Substitutions in a minibinder against 3-methyl-2-oxobutanoate hydroxymethyltransferase

The binder covered a largely hydrophobic surface of 3-methyl-2-oxobutanoate hydroxymethyltransferase, formed by a strand, a neighbouring helix and adjoining loops, with charged residues along its rim. The 77-residue minibinder met this surface mainly with side chains from its own strands. All structures described here, like every gain, loss and neutral effect, were estimated by computation and not measured.

Target sequence: MSQHKEIKRITTNTLQKMKDDGEKIAMLTAYDYSMATVLDDAGLDVLLVGDSASNVMAGHETTLPITLDQMIYHAQSVVRAAKRSLVLVDLPFGTYQGNSREALNSAIRIMKESGAHGLKLEGGAEIMESVNRILCAGIPVMGHLGLTPQSI

Starting binder sequence: SPRRVRVRVTFVDEDGEEDVVDYVVDEDDARLRFDEDGNLVSAIFEAEHNGERYLVATVYDDEGRKRISITVYQRLQ

This is the structural model for those sequences.
Amino acid sequence: MSQHKEIKRITTNTLQKMKDDGEKIAMLTAYDYSMATVLDDAGLDVLLVGDSASNVMAGHETTLPITLDQMIYHAQSVVRAAKRSLVLVDLPFGTYQGNSREALNSAIRIMKESGAHGLKLEGGAEIMESVNRILCAGIPVMGHLGLTPQSI
Amino acid sequence: SPRRVRVRVTFVDEDGEEDVVDYVVDEDDARLRFDEDGNLVSAIFEAEHNGERYLVATVYDDEGRKRISITVYQRLQ
Repeated sequence: MSQHKEIKRITTNTLQKMKDDGEKIAMLTAYDYSMATVLDDAGLDVLLVGDSASNVMAGHETTLPITLDQMIYHAQSVVRAAKRSLVLVDLPFGTYQGNSREALNSAIRIMKESGAHGLKLEGGAEIMESVNRILCAGIPVMGHLGLTPQSI
Repeated sequence: SPRRVRVRVTFVDEDGEEDVVDYVVDEDDARLRFDEDGNLVSAIFEAEHNGERYLVATVYDDEGRKRISITVYQRLQ
């Protein structure tokens, strides 16, 4: 390496300190290795592997068709690229809406297979049982441990 | 004094219509990165377009004699 540089990775503790200090957290979506590399180099704090990959990568009209396997594929690519950025992954539709044990199992699978740093779920009070089970497993969830990024 | 840069963003609506906007971005209002020669390499900033707020990331690269850019933006809530 012709350049010597120290890279301090963004952690959930980093994000909490930024929030406590009133510093804005920059988050954008990423779905593949090449784009994630560009965004990580640009200095994004968080890269979100969004279920919108169903639209923007697979060409479906909605986010509903994307599977857990497909999300993990995208998450693996983004995690490989992110040298500094914290990587969050959307749980895809159908994995968390009806059964909190299934939601937990899906969450654990994403974390183990992709190496992502946390998750994002869509919903309000109706999904809180699933969110609580995921949090109890030690998996960070966006918006539920004081992490509320300004974007998306 | 703070540097100012011009960043061109192409917004595309749901019908595929493009709207190109030039932003003047102040160093104090953005995350700007420059190379050793002082050329802008990347910019992360908030932009307003048609009453909506966006987070924009633009990354520049030189390919021989021409400069290319990649822009990603997302609406803020």

In the starting model, binder residues I44, L55, V59, I70 and V72 lay against the nonpolar surface, while R31, R33, E46 and Q74 made polar contacts. Each mutant carried substitutions in the binder and was compared with the baseline, the best design up to that point.

1. Q74V was predicted to diminish binding greatly. Q74, on binder strand 6, had formed a hydrogen bond to the backbone of target T29, which a valine side chain cannot do. That loss may have contributed, although the mutant could not be placed reliably on the target.

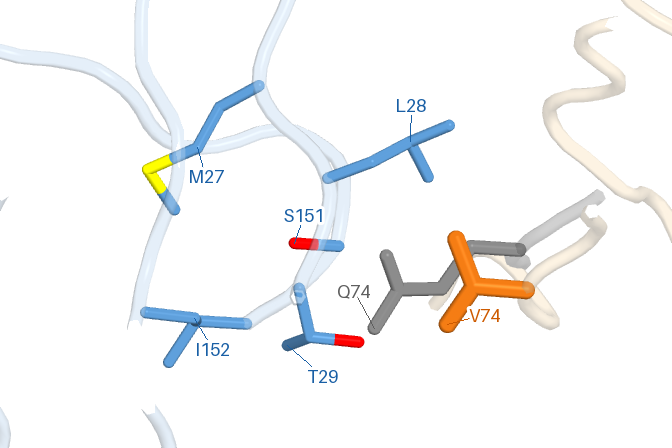
Q74V is shown with the old side chain in gray, the new one in orange, and target residues including M27, L28 and T29 in blue. These views use one predicted model apiece and draw its polar contacts as dashes; the text counts only contacts that most of the models share.

2. With R75L, predicted binding was sharply reduced. R75, also on strand 6, had no persistent contact with the target, and the mutant's binding mode was uncertain, so the contacts left this result unexplained.

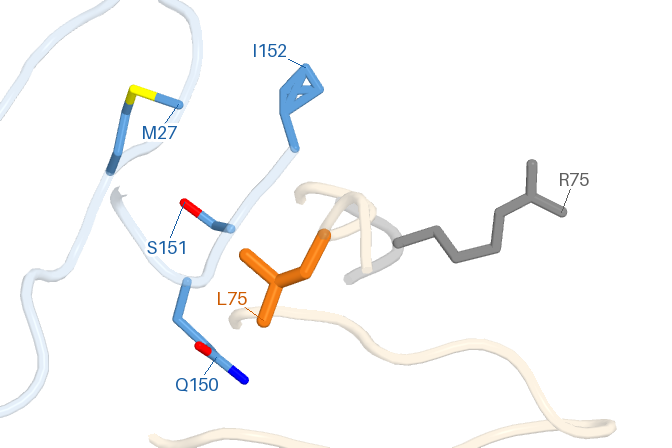
R75L is superimposed on the baseline pose, near target M27, Q150, S151 and I152.

3. Q74M was expected to hurt binding. Methionine approximates glutamine in length but lacks the amide that bonded to the backbone of target T29. No dependable complex emerged, though the result suggested that reach alone was insufficient.

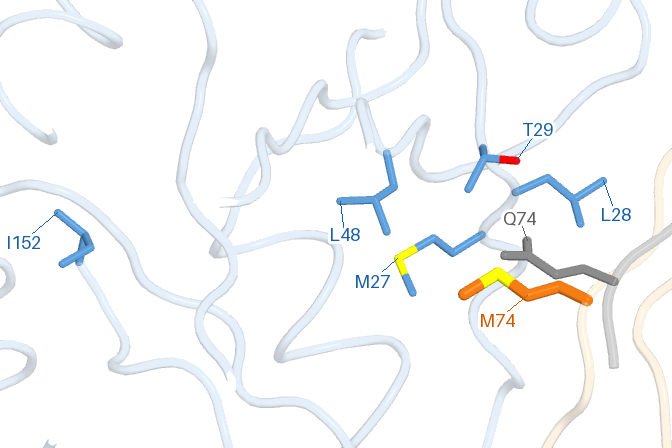
Q74M is shown beside target M27, L28 and T29.

4. R33K with Q74D was predicted to boost binding greatly, and this mutant became the baseline. On strand 3, K33 preserved the arginine's hydrogen bond to the backbone of target D41. D74 kept the backbone bond to target T29, added a bond to its side chain and packed against target L28, while binder L55 gained contact with target M27. A short carboxylate can accept hydrogen bonds from both a backbone amide and a threonine hydroxyl, a plausible advantage here, but neither substitution was tested alone.

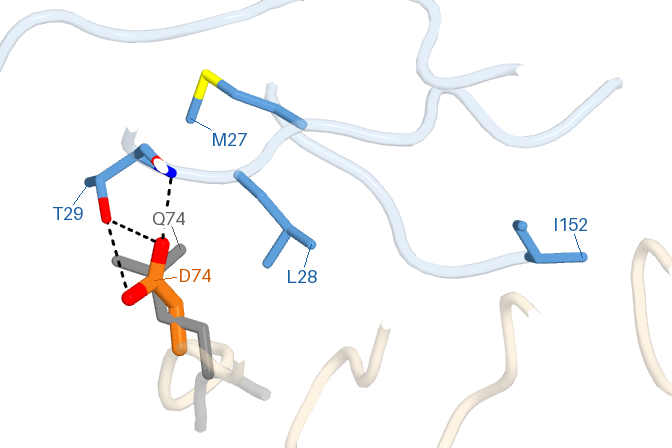
Q74D is shown with target M27, L28, T29 and I152.

5. Combining I44M and I70Q strongly reduced predicted binding. I44, on strand 4, had rested against target A42, G43, L44 and I152, and I70, on strand 6, against target M35. Reshaping one hydrophobic contact and making another polar may have disrupted the fit, but the mutant's placement was too uncertain to tell.

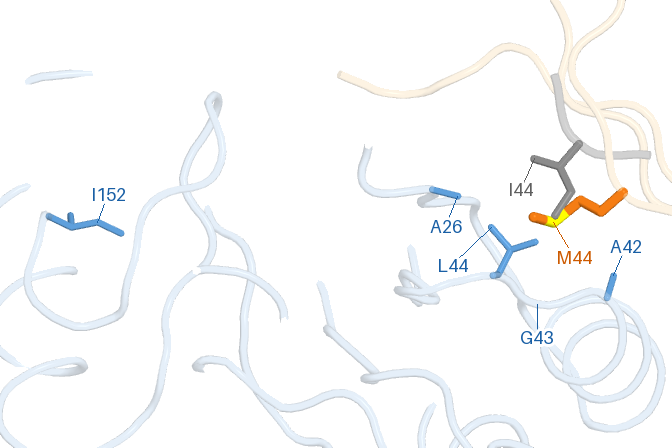
I44M is shown near target A42, G43 and L44.

6. L55M was expected to hurt binding severely. On strand 5, L55 had contacted target A26, M27, L28 and I152, whereas methionine retained only A26 and L28. The binder also shifted, and D74 lost its packing against target L28 and its bond to the T29 backbone. The penalty may have reflected this wider displacement.

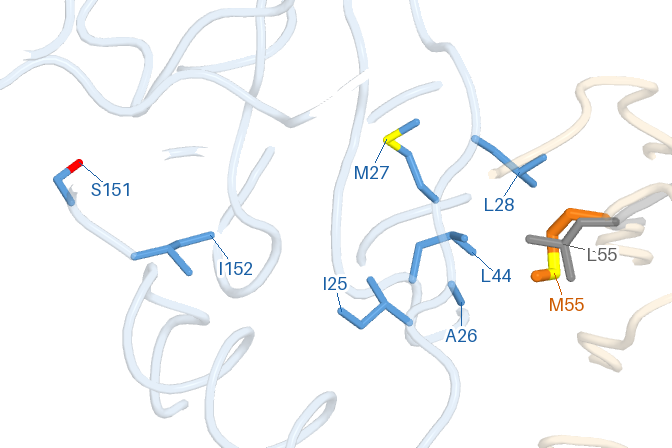
L55M is shown with target A26, M27, L28 and I152.

7. I68R improved predicted binding and was carried forward. Neither isoleucine nor arginine at this strand 6 position engaged the target consistently, so no direct contact accounted for the gain.

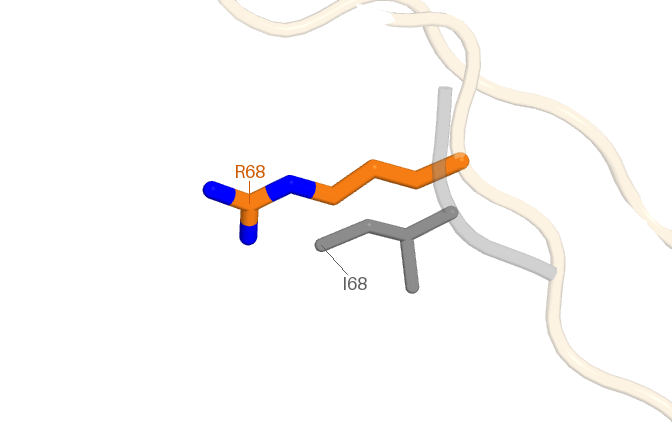
I68R is shown with no target residue close enough to draw.

8. E46F together with D74K was predicted to diminish binding markedly. The first removed a salt bridge from strand 4 to target K24, and the second replaced the carboxylate bonded to target T29 with a long, positively charged donor. Either could have been damaging, and the mutant had no well-defined position on the target.

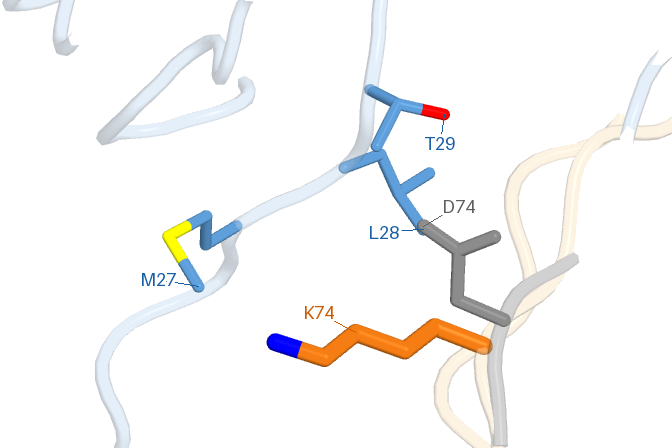
D74K is shown beside target M27, L28 and T29.

9. D37N left predicted binding essentially unchanged and was not retained. This binder loop position made no lasting target contact as either acid or amide, consistent with its charge mattering little.

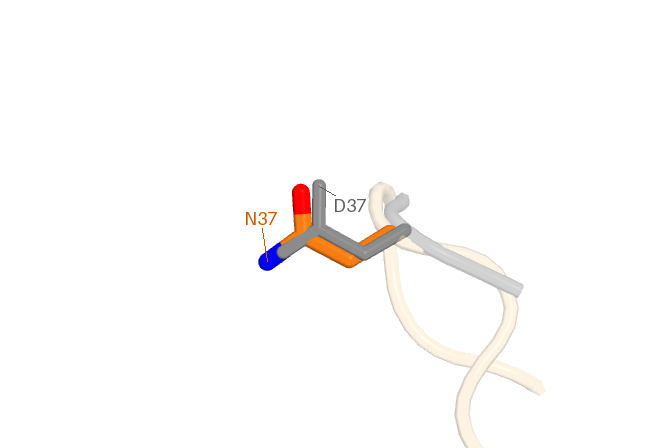
D37N is shown with no target residue within drawing distance.

10. V20P with V72F was expected to help binding, and both entered the baseline. Position 20, on strand 2, had no stable target contact before or after. On strand 6, V72 had touched target L28, M35 and L39, whereas F72 lay against M35, V38 and L39, all on the target helix. Binder I70 meanwhile lost contact with target M35. The larger aromatic ring may have covered the helix better, although its effect was not separated from that of the proline.

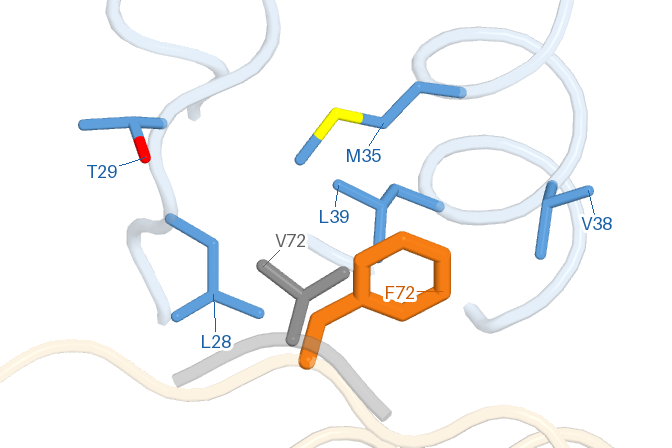
V72F is shown with target L28, M35, V38 and L39.

11. Predicted binding was reduced by R31Y. From strand 3, R31 had formed hydrogen bonds to the backbones of target K24 and G43 and a salt bridge with target D45, while tyrosine merely rested on G43. The arginine's polar network apparently outweighed any repulsion from nearby target R84.

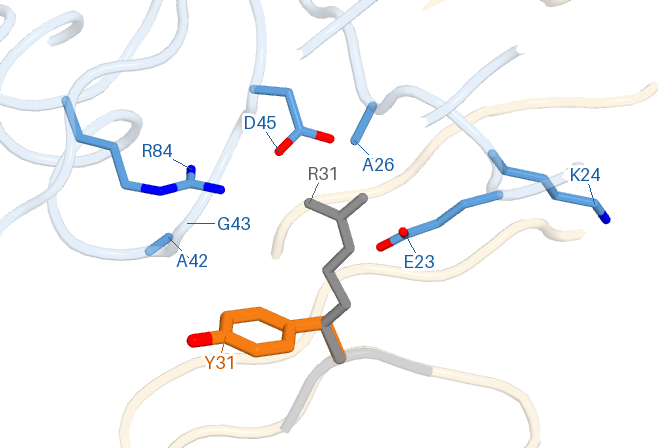
R31Y is shown among target K24, G43, D45 and R84.

12. L55M, introduced into the updated baseline, left predicted binding about the same and was not adopted. Methionine again kept target A26 and L28 and lost M27, but the displacement seen in mutant 6 did not recur. Its cost therefore seemed to depend on the surrounding binder sequence.

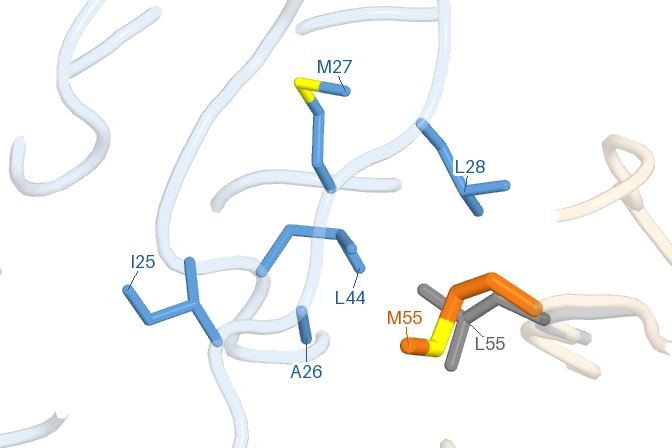
L55M is shown against target A26, M27 and L28.

13. E17V paired with L55M was also expected to be neutral, and the baseline stood. Neither residue at position 17, on strand 2, contacted the target persistently. M55 again packed against target A26 and L28 without M27, suggesting that the M27 contact was dispensable in this background.

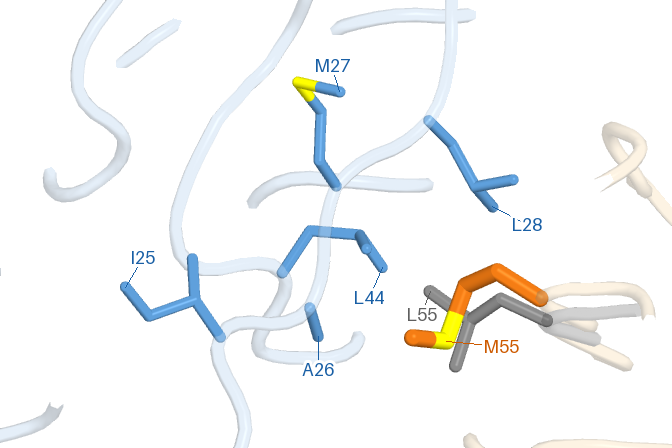
L55M in the double mutant is shown near target A26, M27 and L28.

14. I44V with F72L was predicted to diminish binding. V44 kept target A42 and L44 but lost G43, and L72 kept target M35 and L39 but lost V38. Both side chains remained hydrophobic, so their smaller size probably mattered, although the loss could not be apportioned between them.

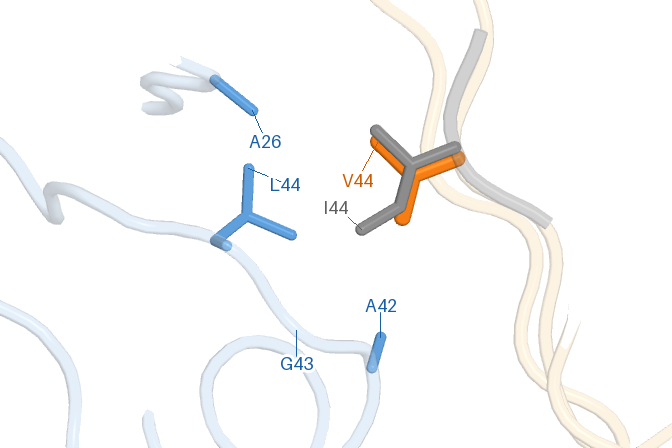
I44V is shown with target A26, A42, G43 and L44.

15. E36Y and I44L together reduced predicted binding. Binder loop position 36 had no regular target contact in either form. At position 44, leucine retained only target L44, giving up A42 and G43. Since leucine and isoleucine are isomers, the branching of the side chain may have mattered, though an effect of E36Y could not be excluded.

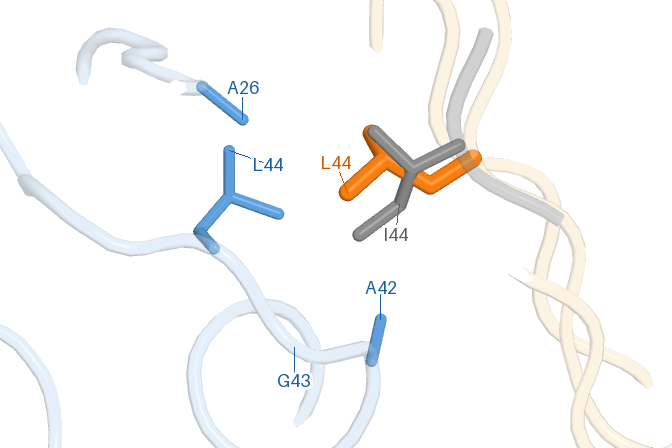
I44L is shown beside target A42, G43 and L44.

16. K33N with I44M was expected to hurt binding greatly. The shorter N33 lost the hydrogen bond to the backbone of target D41 and only grazed D41 and A42. M44 kept target G43 and L44 but exchanged A42 for A26. Both changes plausibly loosened the hold on the end of the target helix, but neither was isolated.

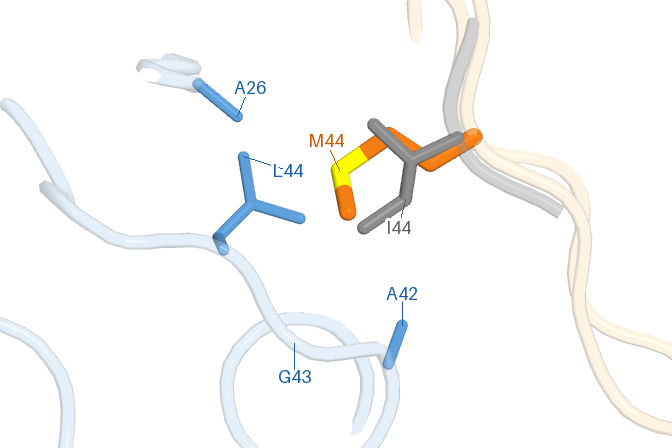
I44M is shown with target A26, A42, G43 and L44.

17. For L55Y with F72V, predicted binding was much reduced. Y55 touched only target A26, losing M27 and L28, perhaps because its bulky ring fitted poorly against the strand. The reversion to V72 restored contact with target L28 but gave up V38, so either site could have contributed.

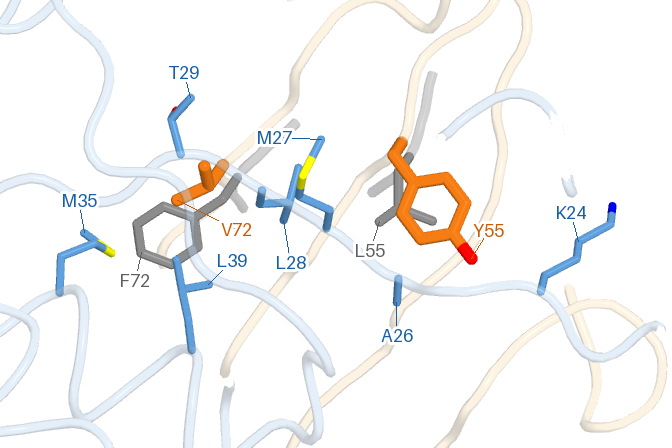
L55Y and F72V are shown with target residues including A26, M27, L28, M35 and L39.

18. F72D was predicted to diminish binding severely. Aspartate kept none of the ring's contacts with target M35, V38 and L39, probably because burying a charge against nonpolar side chains is costly. The binder also moved, separating L55 from target M27 and depriving D74 of its packing on target L28 and its bond to the T29 backbone.

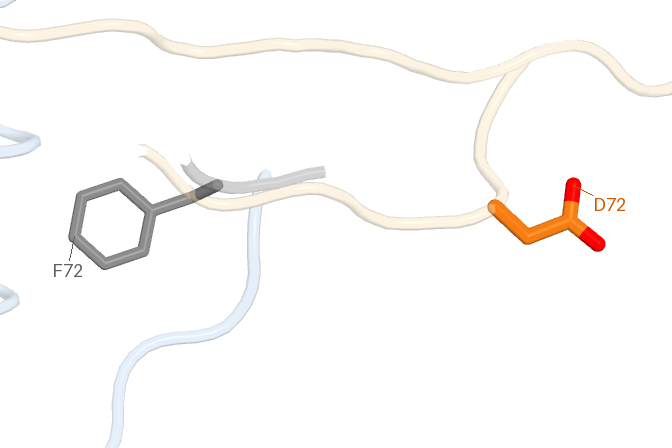
F72D is shown with the baseline binder superimposed on the mutant pose and no target residue near enough to draw.

The best design overall was mutant 10, which carried V20P, R33K, I68R, V72F and Q74D. Its predicted binding was greatly improved over that of the starting design, and its interface was modelled with confidence.

Final binder sequence: SPRRVRVRVTFVDEDGEEDPVDYVVDEDDARLKFDEDGNLVSAIFEAEHNGERYLVATVYDDEGRKRRSITFYDRLQ

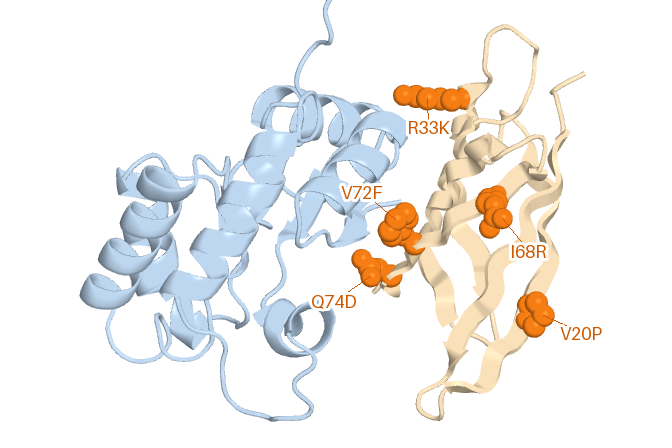
The final complex is shown with the target in pale blue, the binder in pale orange and the side chains that differ from the start as orange spheres.

Taken together, the predictions favored a closely fitted hydrophobic centre on the binder: isoleucine at 44 against target A42, G43 and L44, leucine at 55 against target A26 to L28, and phenylalanine at 72 against target M35, V38 and L39. Binder S42 and V59 added packing but were never varied. Around this centre, the favored design placed aspartate at 74 to accept hydrogen bonds from target T29, arginine at 31 to engage target D45 and nearby backbone, a long donor such as lysine at 33 to reach target D41, and glutamate at 46 opposite target K24. Arginine was also preferred at 68 and 75, for reasons the contacts did not reveal.

The predictions disfavored nonpolar residues at binder position 74, tyrosine at 31 and aspartate at 72, and tolerated methionine at 55 only in some backgrounds. On the less direct evidence of double mutants, they also argued against reshaping I44, shortening K33, removing the charge of E46, or introducing tyrosine at 55 or lysine at 74.